Biochemist: The target is a bacterial calcium-binding protein. What site does our 80-residue minibinder face?

Target sequence: MGQPREESDREHRIADEVIVDAYDSIERAMSWYYYLEAKLRFPFAASCIVRRQSSPLKVGERIEVVGLASEDECMSEVLVVVTRSETNLAVPLGQLKCDSGDEQTCRAVEDWHYWLARGYAF

Starting binder: MRVYWPWDKVVKTEEELEMYMKIVIYRFRAWARENGIPFERKKVRVEAIPINDGKEFLVIVTQDGIEFRVRLRRSRNFRR

Computed backbone of the complex, before any changes:
């Protein structure tokens, strides 16, 4: 009962708040970008949950997310800027689990993971 | 009403210009939401006008008499 309701709420939120107005892949990417910009409270703690060739993060590694990458860097997927030993780098948000105490932030990260898990592309 | 939004980007191709025009639509959407203004994608128009002797593009997003304006630098080697 609660699990289908939670996924239904997330699906409605994505359809109605994120992608409702987007005509194409660039518009969907920007809809996600600005949704996340409005919902994420930076900085927040996160941990790596999957390896990616484009990123040096190791599974289990804890890092601090300090912002979104620029709009034009997020055309294929959402990238975030993380601080790792005082060095900034851009990594896929899909690589990270939110460890923030802010529920709004973690819900938005989970919304992005849900989008990715459905196999949606921009 | 005219709103000017700063953004420091250099546009190198017509394809990039089209991409940036769409980014500006969604910068306008974010601004509209912060200001309690409904966003209606169907009403939105976007255009890019060369200005400053062709050194820049002025991207103009309009909805309901609101003009959301962003200046972009044009690469000296801009390609169509």
């Amino acid at each position: 009962m609660g699990q289908p309701r939670e996924e239904s709420d997330r699906e409605h939120r994505i359809a109605d708040e994120v992608i409702v107005d987007a005509y194409d892949s660039i518009e969907r990417a920007m809809s996600w970008y600005y949704y996340l910009e409005a919902k994420l409270r930076f900085p927040f703690a996160a941990s790596c949950i999957v390896r990616r060739q484009s990123s040096p993060l190791k599974v289990g590694e804890r890092i601090e997310v300090v912002g979104l990458a620029s709009e034009d860097e997020c055309m294929s997927e959402v990238l975030v800027v993380v601080t790792r030993s005082e060095t900034n780098l851009a990594v896929p948000l899909g690589q990270l689990k939110c460890d923030s105490g802010d529920e709004q932030t973690c819900r938005a990260v989970e919304d992005w993971h849900y989008w990715l898990a459905r196999g949606y592309a921009f | 009403m005219r709103v000017y939004w700063p953004w420091d980007k250099v546009v190198k191709t017509e394809e990039e210009l089209e991409m940036y025009m769409k980014i500006v639509i969604y910068r306008f959407r974010a601004w509209a939401r912060e200001n309690g203004i409904p966003f209606e994608r169907k009403k939105v128009r976007v255009e890019a006008i060369p200005i400053n002797d062709g050194k820049e593009f002025l991207v103009i997003v309009t909805q309901d008499g609101i003009e959301f304006r962003v200046r972009l630098r044009r690469s000296r080697n801009f390609r169509r």

Structural biologist: A mostly helical surface, where the target's Ile26, Met30, Tyr34 and Met75 offer nonpolar packing among acidic residues, including Asp21, Glu27, Glu71 and Asp72. The binder meets it mainly with its first helix. All structures and outcomes here are computed, so experiments might disagree.

Biochemist: Take Lys22Tyr with Arg41Trp. The binder's helical Lys22 forms a salt bridge with target Asp24, and its loop residue Arg41 with target Glu27. If built, would this mutant beat the starting design?

Structural biologist: Probably not; it is predicted to fall short. Tyr22 hydrogen-bonds to target Asp24, but Trp41 finds no lasting partner. Removing two positive charges beside an acidic surface likely costs attraction. The start remains the incumbent, our best so far and the base for each mutant.

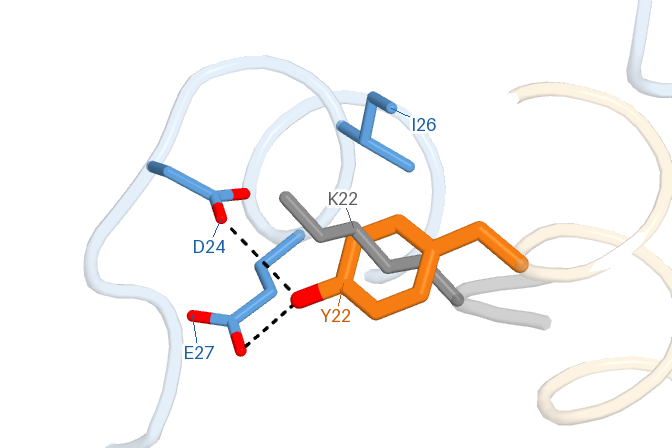
Lys22Tyr, with the old side chain gray, the new one orange, and target Asp24, Ile26 and Glu27 blue. Only one of the repeated predictions is pictured each time, with dashes for its possible hydrogen bonds; some don't hold up in repeat predictions, and the text doesn't count them.

Biochemist: Next, Tyr26Glu with Arg41Lys. The binder's helical Tyr26 lies against target Glu27, Met30, Ser31 and Tyr34, hydrogen-bonding to Glu27 and the Asp21 backbone. Does this mutant outperform the incumbent?

Structural biologist: No, it is predicted to underperform badly. No reliable bound arrangement emerges, so contacts cannot explain the loss or assign it to either replacement.

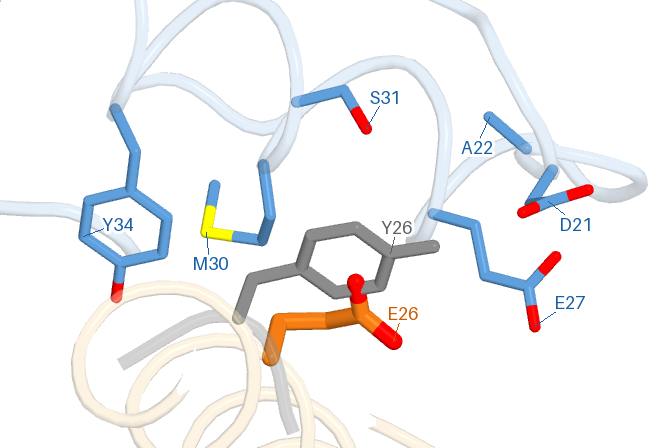
Tyr26Glu beside target Glu27, Met30 and Tyr34.

Biochemist: Binder Lys9, on the second strand, pairs with target Asp72, while helical Arg33 grazes target Glu17. Would Lys9Ala with Arg33Glu help or hurt?

Structural biologist: Hurt, by prediction. Neither new residue holds a contact. The lost salt bridge and the added negative charge could both contribute.

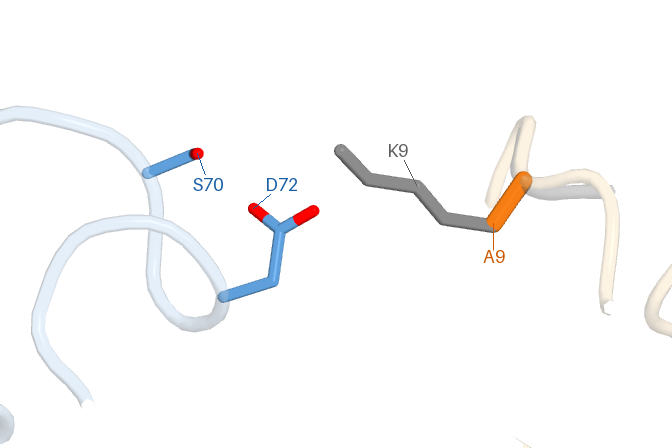
Lys9Ala near target Ser70 and Asp72.

Biochemist: The binder's helical Arg29 hydrogen-bonds to the target backbone at Glu17 and Val18. Would Arg29Asn beat the incumbent?

Structural biologist: Probably not; they are predicted to be even. Asn29 loses those bonds, but binder Arg33 gains a salt bridge to target Glu37 and binder Met19 reaches target Ile26, perhaps compensating.

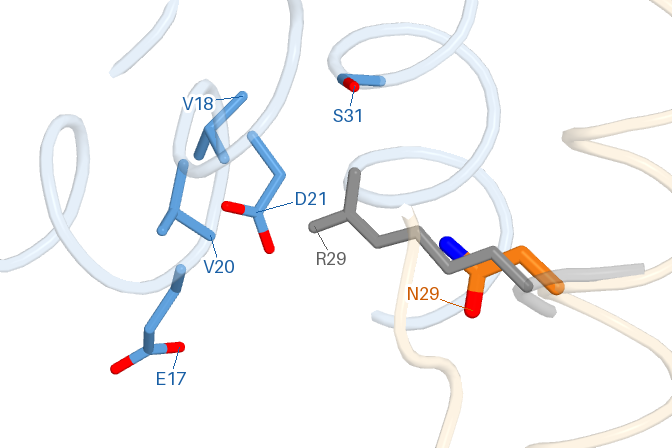
Arg29Asn near target Glu17 and Val18.

Biochemist: Now Trp7His with Arg27Trp. The binder's loop residue Trp7 brushes target Glu71; helical Arg27 pairs with that glutamate and both packs against and hydrogen-bonds to target Tyr34. Does the mutant bind better?

Structural biologist: No, it is expected to underperform. His7 has no steady partner, and Trp27 keeps only the hydrogen bond. Binder Ala30 also leaves target Tyr34, so poorer packing there may add to the lost charge pair.

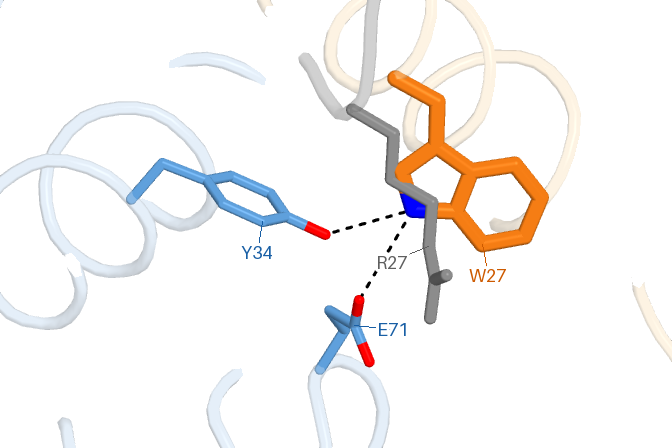
Arg27Trp beside target Tyr34 and Glu71.

Biochemist: Would Tyr26Glu alone, replacing the ring against target Met30 and Tyr34, help or hurt?

Structural biologist: Neither, really, in the prediction. Glu26 retains much of the packing and hydrogen-bonds to target Ser31, possibly offsetting repulsion from target Glu27. This replacement alone therefore doesn't account for the earlier loss alongside Arg41Lys.

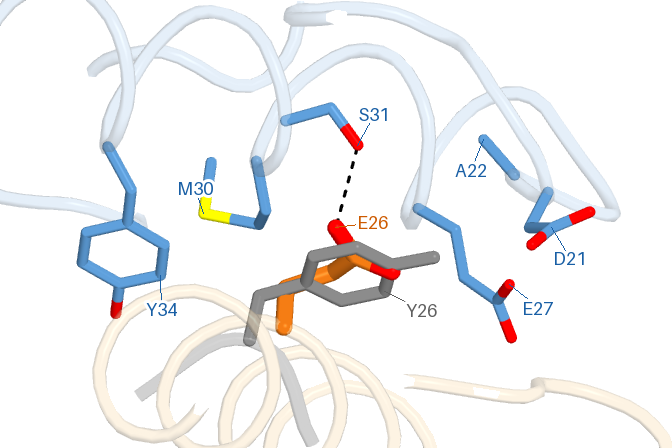
Tyr26Glu among target Glu27, Met30, Ser31 and Tyr34.

Biochemist: The binder's helical Ile23 rests on target Met30, Glu71 and Met75. If built, would Ile23Val beat the incumbent?

Structural biologist: Most likely, yes; predicted binding improves, making it the new incumbent. Val23 keeps target Met30 and Glu71 and trades Met75 for Tyr34. Binder Met19 now reaches target Ile26, and binder Lys22 target Glu27, suggesting that one carbon fewer lets the helix settle more snugly.

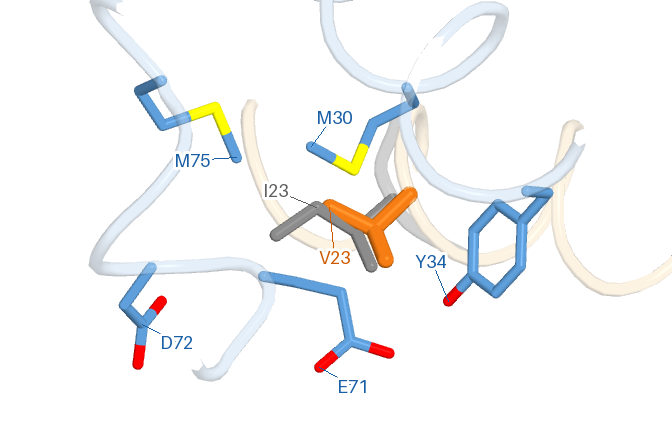
Ile23Val among target Met30, Tyr34, Glu71 and Met75.

Biochemist: Consider Val23Trp with Arg29Lys. Binder Val23 has that packing, and Arg29 now bonds to the target backbone at Val18 and Ser31. Does this outperform the incumbent?

Structural biologist: No, its predicted binding is far worse, with no dependable placement. Tryptophan may crowd a spot that suits valine, though its effect isn't isolated.

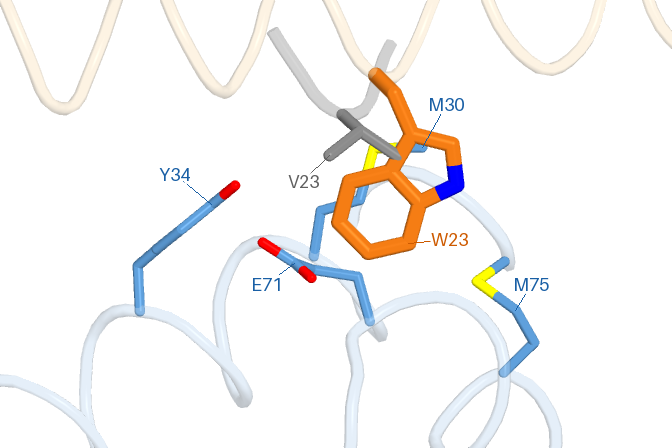
Val23Trp among target Met30, Tyr34, Glu71 and Met75.

Biochemist: The binder's helical Ala30 touches target Tyr34, while Arg41 lies along target Asp21 and Tyr23 and pairs with Glu27. Would Ala30Phe with Arg41Trp help or hurt?

Structural biologist: Hurt greatly, the prediction says. The complex is too uncertain to read contacts from, but added bulk and a lost charge are plausible causes.

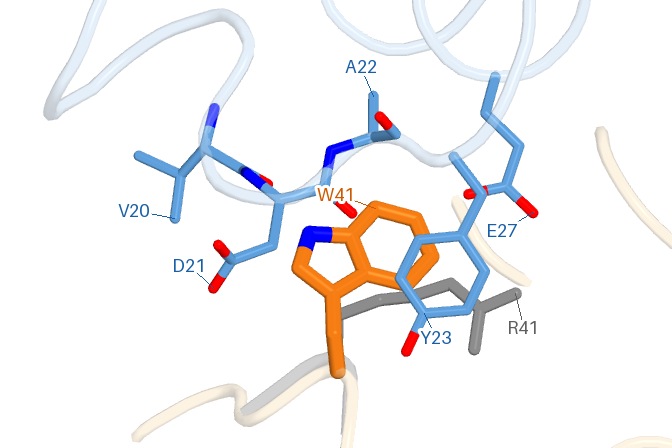
Arg41Trp, overlaid on the earlier pose, near target Asp21, Tyr23 and Glu27.

Biochemist: Binder Tyr26 still hydrogen-bonds to target Glu27, and Arg33 now bonds to the target's Glu17 backbone. Would Tyr26Asp with Arg33Ser beat the incumbent?

Structural biologist: Probably not; it is predicted to fall far short, without a convincing docked position. Aspartate may bring negative charge without glutamate's reach for packing, and serine may be too short for the backbone bond.

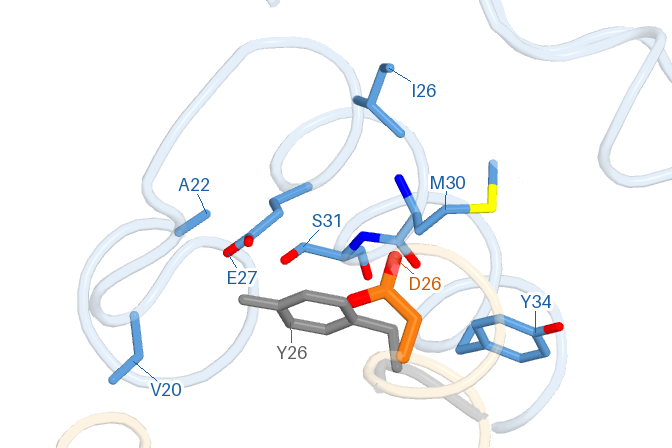
Tyr26Asp, overlaid on the earlier pose, near target Glu27, Met30 and Tyr34.

Biochemist: Next, Glu16Gln with Tyr26Met. The binder's helical Glu16 has no steady partner, and Tyr26 covers target Glu27, Met30, Ser31 and Tyr34. Does this mutant outperform the incumbent?

Structural biologist: Yes, by a large predicted margin, and both replacements carry forward. Met26 covers the same residues without the Glu27 hydrogen bond, while Gln16 just brushes target Asp72. Flexible methionine may fit better, and glutamine may ease repulsion, but this pair cannot apportion credit.

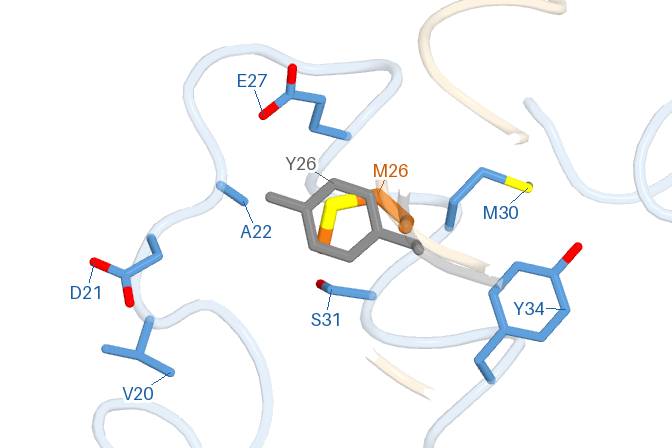
Tyr26Met among target Glu27, Met30, Ser31 and Tyr34.

Biochemist: Would Met26Tyr, returning the ring to that patch while keeping Gln16, help or hurt?

Structural biologist: Hurt, as modelled. The hydrogen bond to target Glu27 returns, and binder Arg29 shifts a backbone bond from target Val20 to Ser31. Methionine itself therefore contributes, perhaps because its fit is worth more than a polar bond that must compete with water.

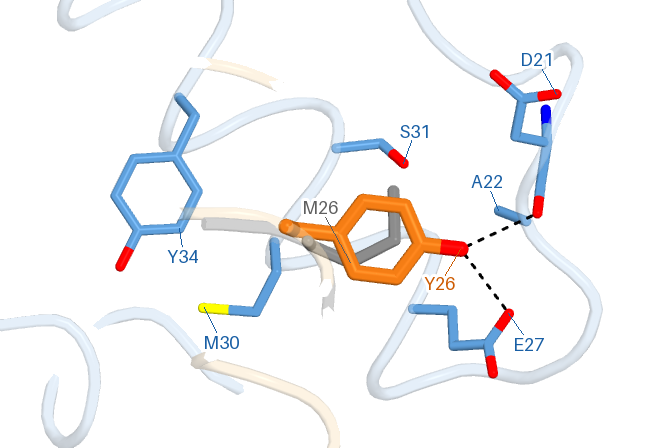
Met26Tyr among target Glu27, Met30, Ser31 and Tyr34.

Biochemist: The binder's loop residue Lys42 only skims target Tyr23. If built, would Lys42Val beat the incumbent?

Structural biologist: Probably not; predicted binding falls sharply, and no trustworthy arrangement appears. That faint contact doesn't explain it. Lost positive charge or an altered loop shape might.

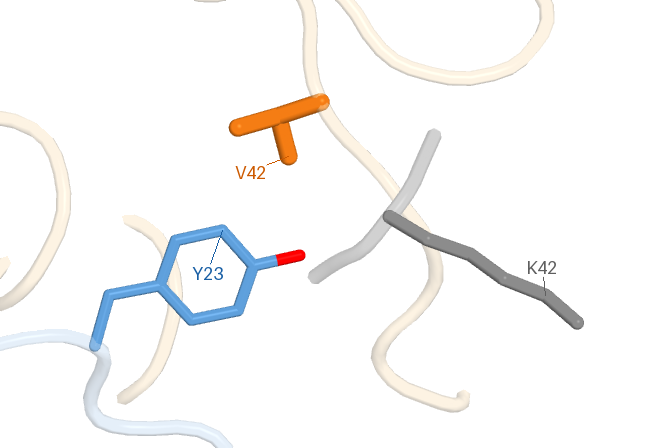
Lys42Val, overlaid on the earlier pose, near target Tyr23.

Biochemist: Binder Trp7 now packs against and hydrogen-bonds to target Glu71, and Arg41 still holds target Asp21, Tyr23 and Glu27. Does Trp7Leu with Arg41Pro outperform the incumbent?

Structural biologist: No, it is computed to underperform severely. Leu7 hardly reaches Glu71, and Pro41 keeps only Asp21. Both loops lose polar contacts, and proline may also distort the backbone.

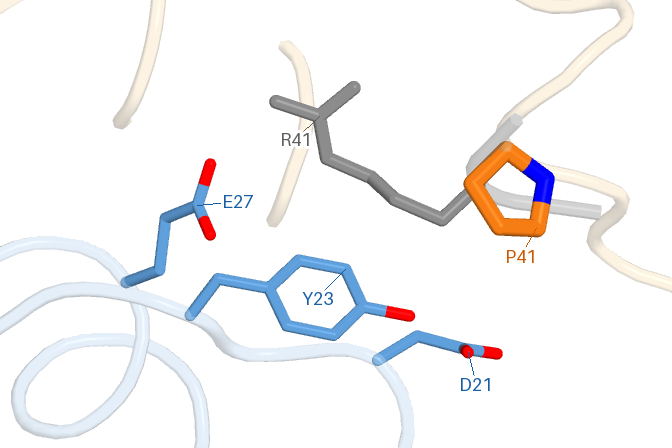
Arg41Pro beside target Asp21, Tyr23 and Glu27.

Biochemist: Binder Ala30 sits against target Tyr34, and loop residue Phe39 against target Asp21. Would Ala30Gly with Phe39Leu help or hurt?

Structural biologist: Hurt a great deal, by prediction. The binder shifts, leaving Gly30 grazing target Asp21 and Leu39 grazing target Tyr23. Smaller side chains probably remove support, and glycine can loosen a helix.

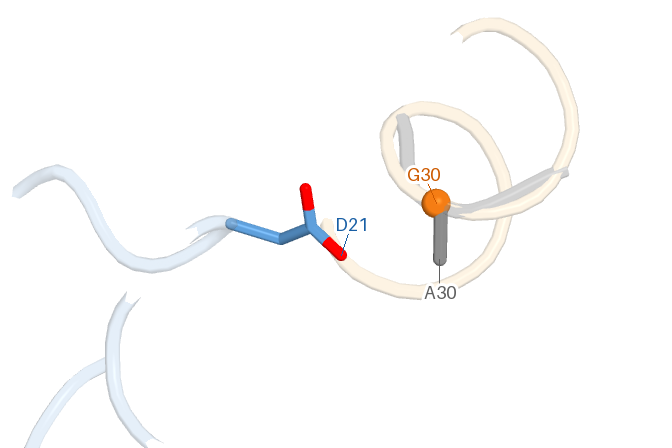
Ala30Gly near target Asp21, with the old binder overlaid on the new pose.

Biochemist: Binder Gln16 brushes target Asp72, and Met26 covers the patch around target Met30. Would Gln16Met with Met26Phe beat the incumbent?

Structural biologist: Probably not; predicted binding is even, so the incumbent stays. Met16 has no lasting contact, while Phe26 keeps the patch and adds target Asp21 and Ala22. A ring without a hydroxyl seems acceptable, at least in this pairing.

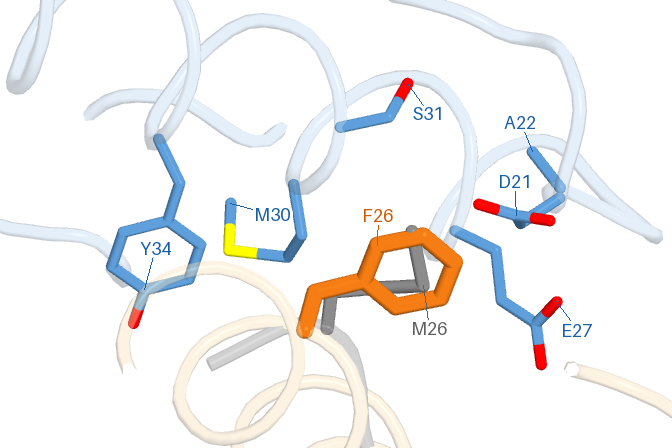
Met26Phe among target Asp21, Ala22, Met30 and Tyr34.

Biochemist: The binder's helical Met19 touches target Ile26 and Met75, and Arg41 pairs with target Glu27. Does Met19Ile with Arg41Lys outperform the incumbent?

Structural biologist: No, they are predicted to perform alike. Ile19 keeps only target Ile26. Lys41 preserves the packing and salt bridge and bonds to the target's Asp21 backbone, suggesting either positive residue can serve in this design.

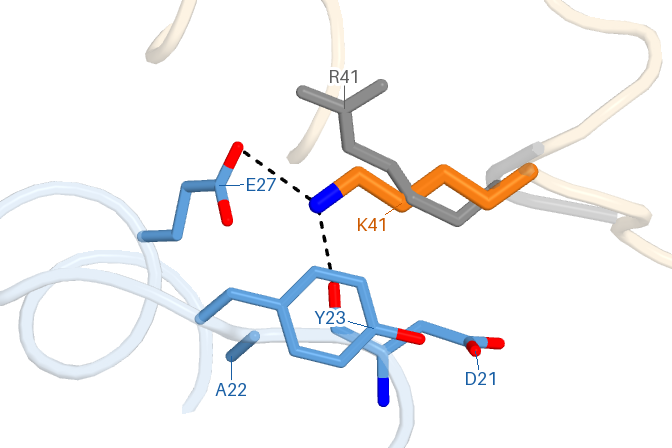
Arg41Lys beside target Asp21, Tyr23 and Glu27.

Biochemist: Binder Arg27 now simply leans on target Tyr34, while Arg41 has its packing and salt bridge. Would Arg27Met with Arg41Leu help or hurt?

Structural biologist: Hurt markedly, as modelled. Met27 still meets target Tyr34, and Leu41 target Asp21 and Tyr23, but the Glu27 salt bridge disappears. With most packing retained, lost charge is the likely cause, though neither position is isolated.

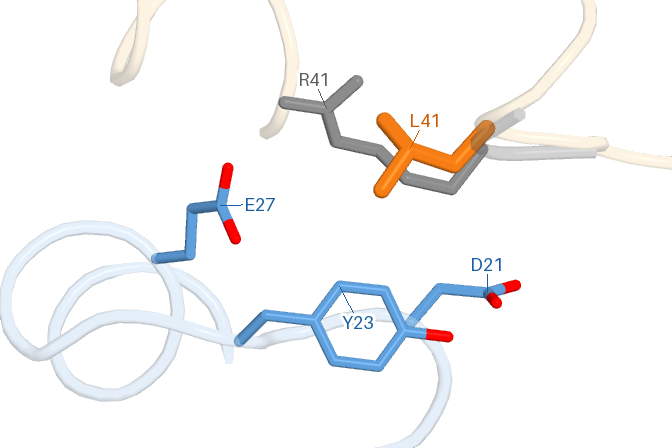
Arg41Leu beside target Asp21, Tyr23 and Glu27.

Biochemist: Which design is best overall?

Structural biologist: The one carrying Glu16Gln, Ile23Val and Tyr26Met. It is predicted to bind far better than the start, with a confidently modelled interface.

Final binder: MRVYWPWDKVVKTEEQLEMYMKVVIMRFRAWARENGIPFERKKVRVEAIPINDGKEFLVIVTQDGIEFRVRLRRSRNFRR

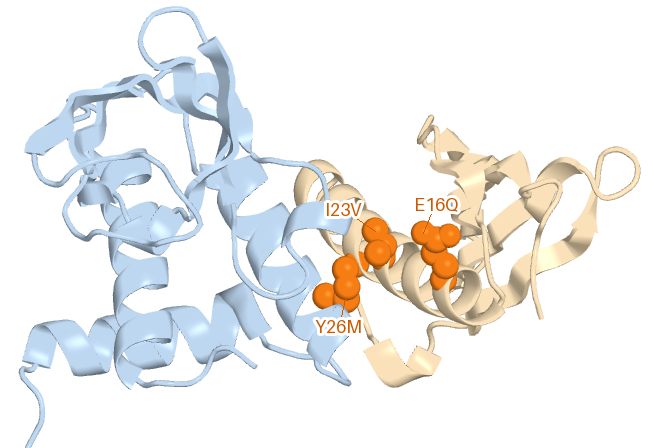
The final complex, with the target pale blue, the binder pale orange, and side chains that differ from the start as orange spheres.

Biochemist: So what does this target want from a binder?

Structural biologist: The predictions favor a helix fitted closely over target Met30 and Tyr34, with compact valine at binder position 23, methionine or possibly phenylalanine at 26, and alanine retained at 30. Around it, they favor partners for the target's acids: binder Lys9 and Tyr20 for Asp72, Lys22 for Asp24, Trp7 for Glu71, and arginine or lysine at 41 for Glu27. They also favor keeping binder Arg27, Phe39 and Lys42, and perhaps a neutral residue at 16; positions 19 and 29 look more forgiving.

They disfavor stripping positive charge, especially from the loop at 41 and 42, as well as large rings at 23 or 30, glycine at 30 and aspartate at 26. Most of those warnings come from paired replacements, so the clearest single-position preferences are Val23, Met26 and Lys42.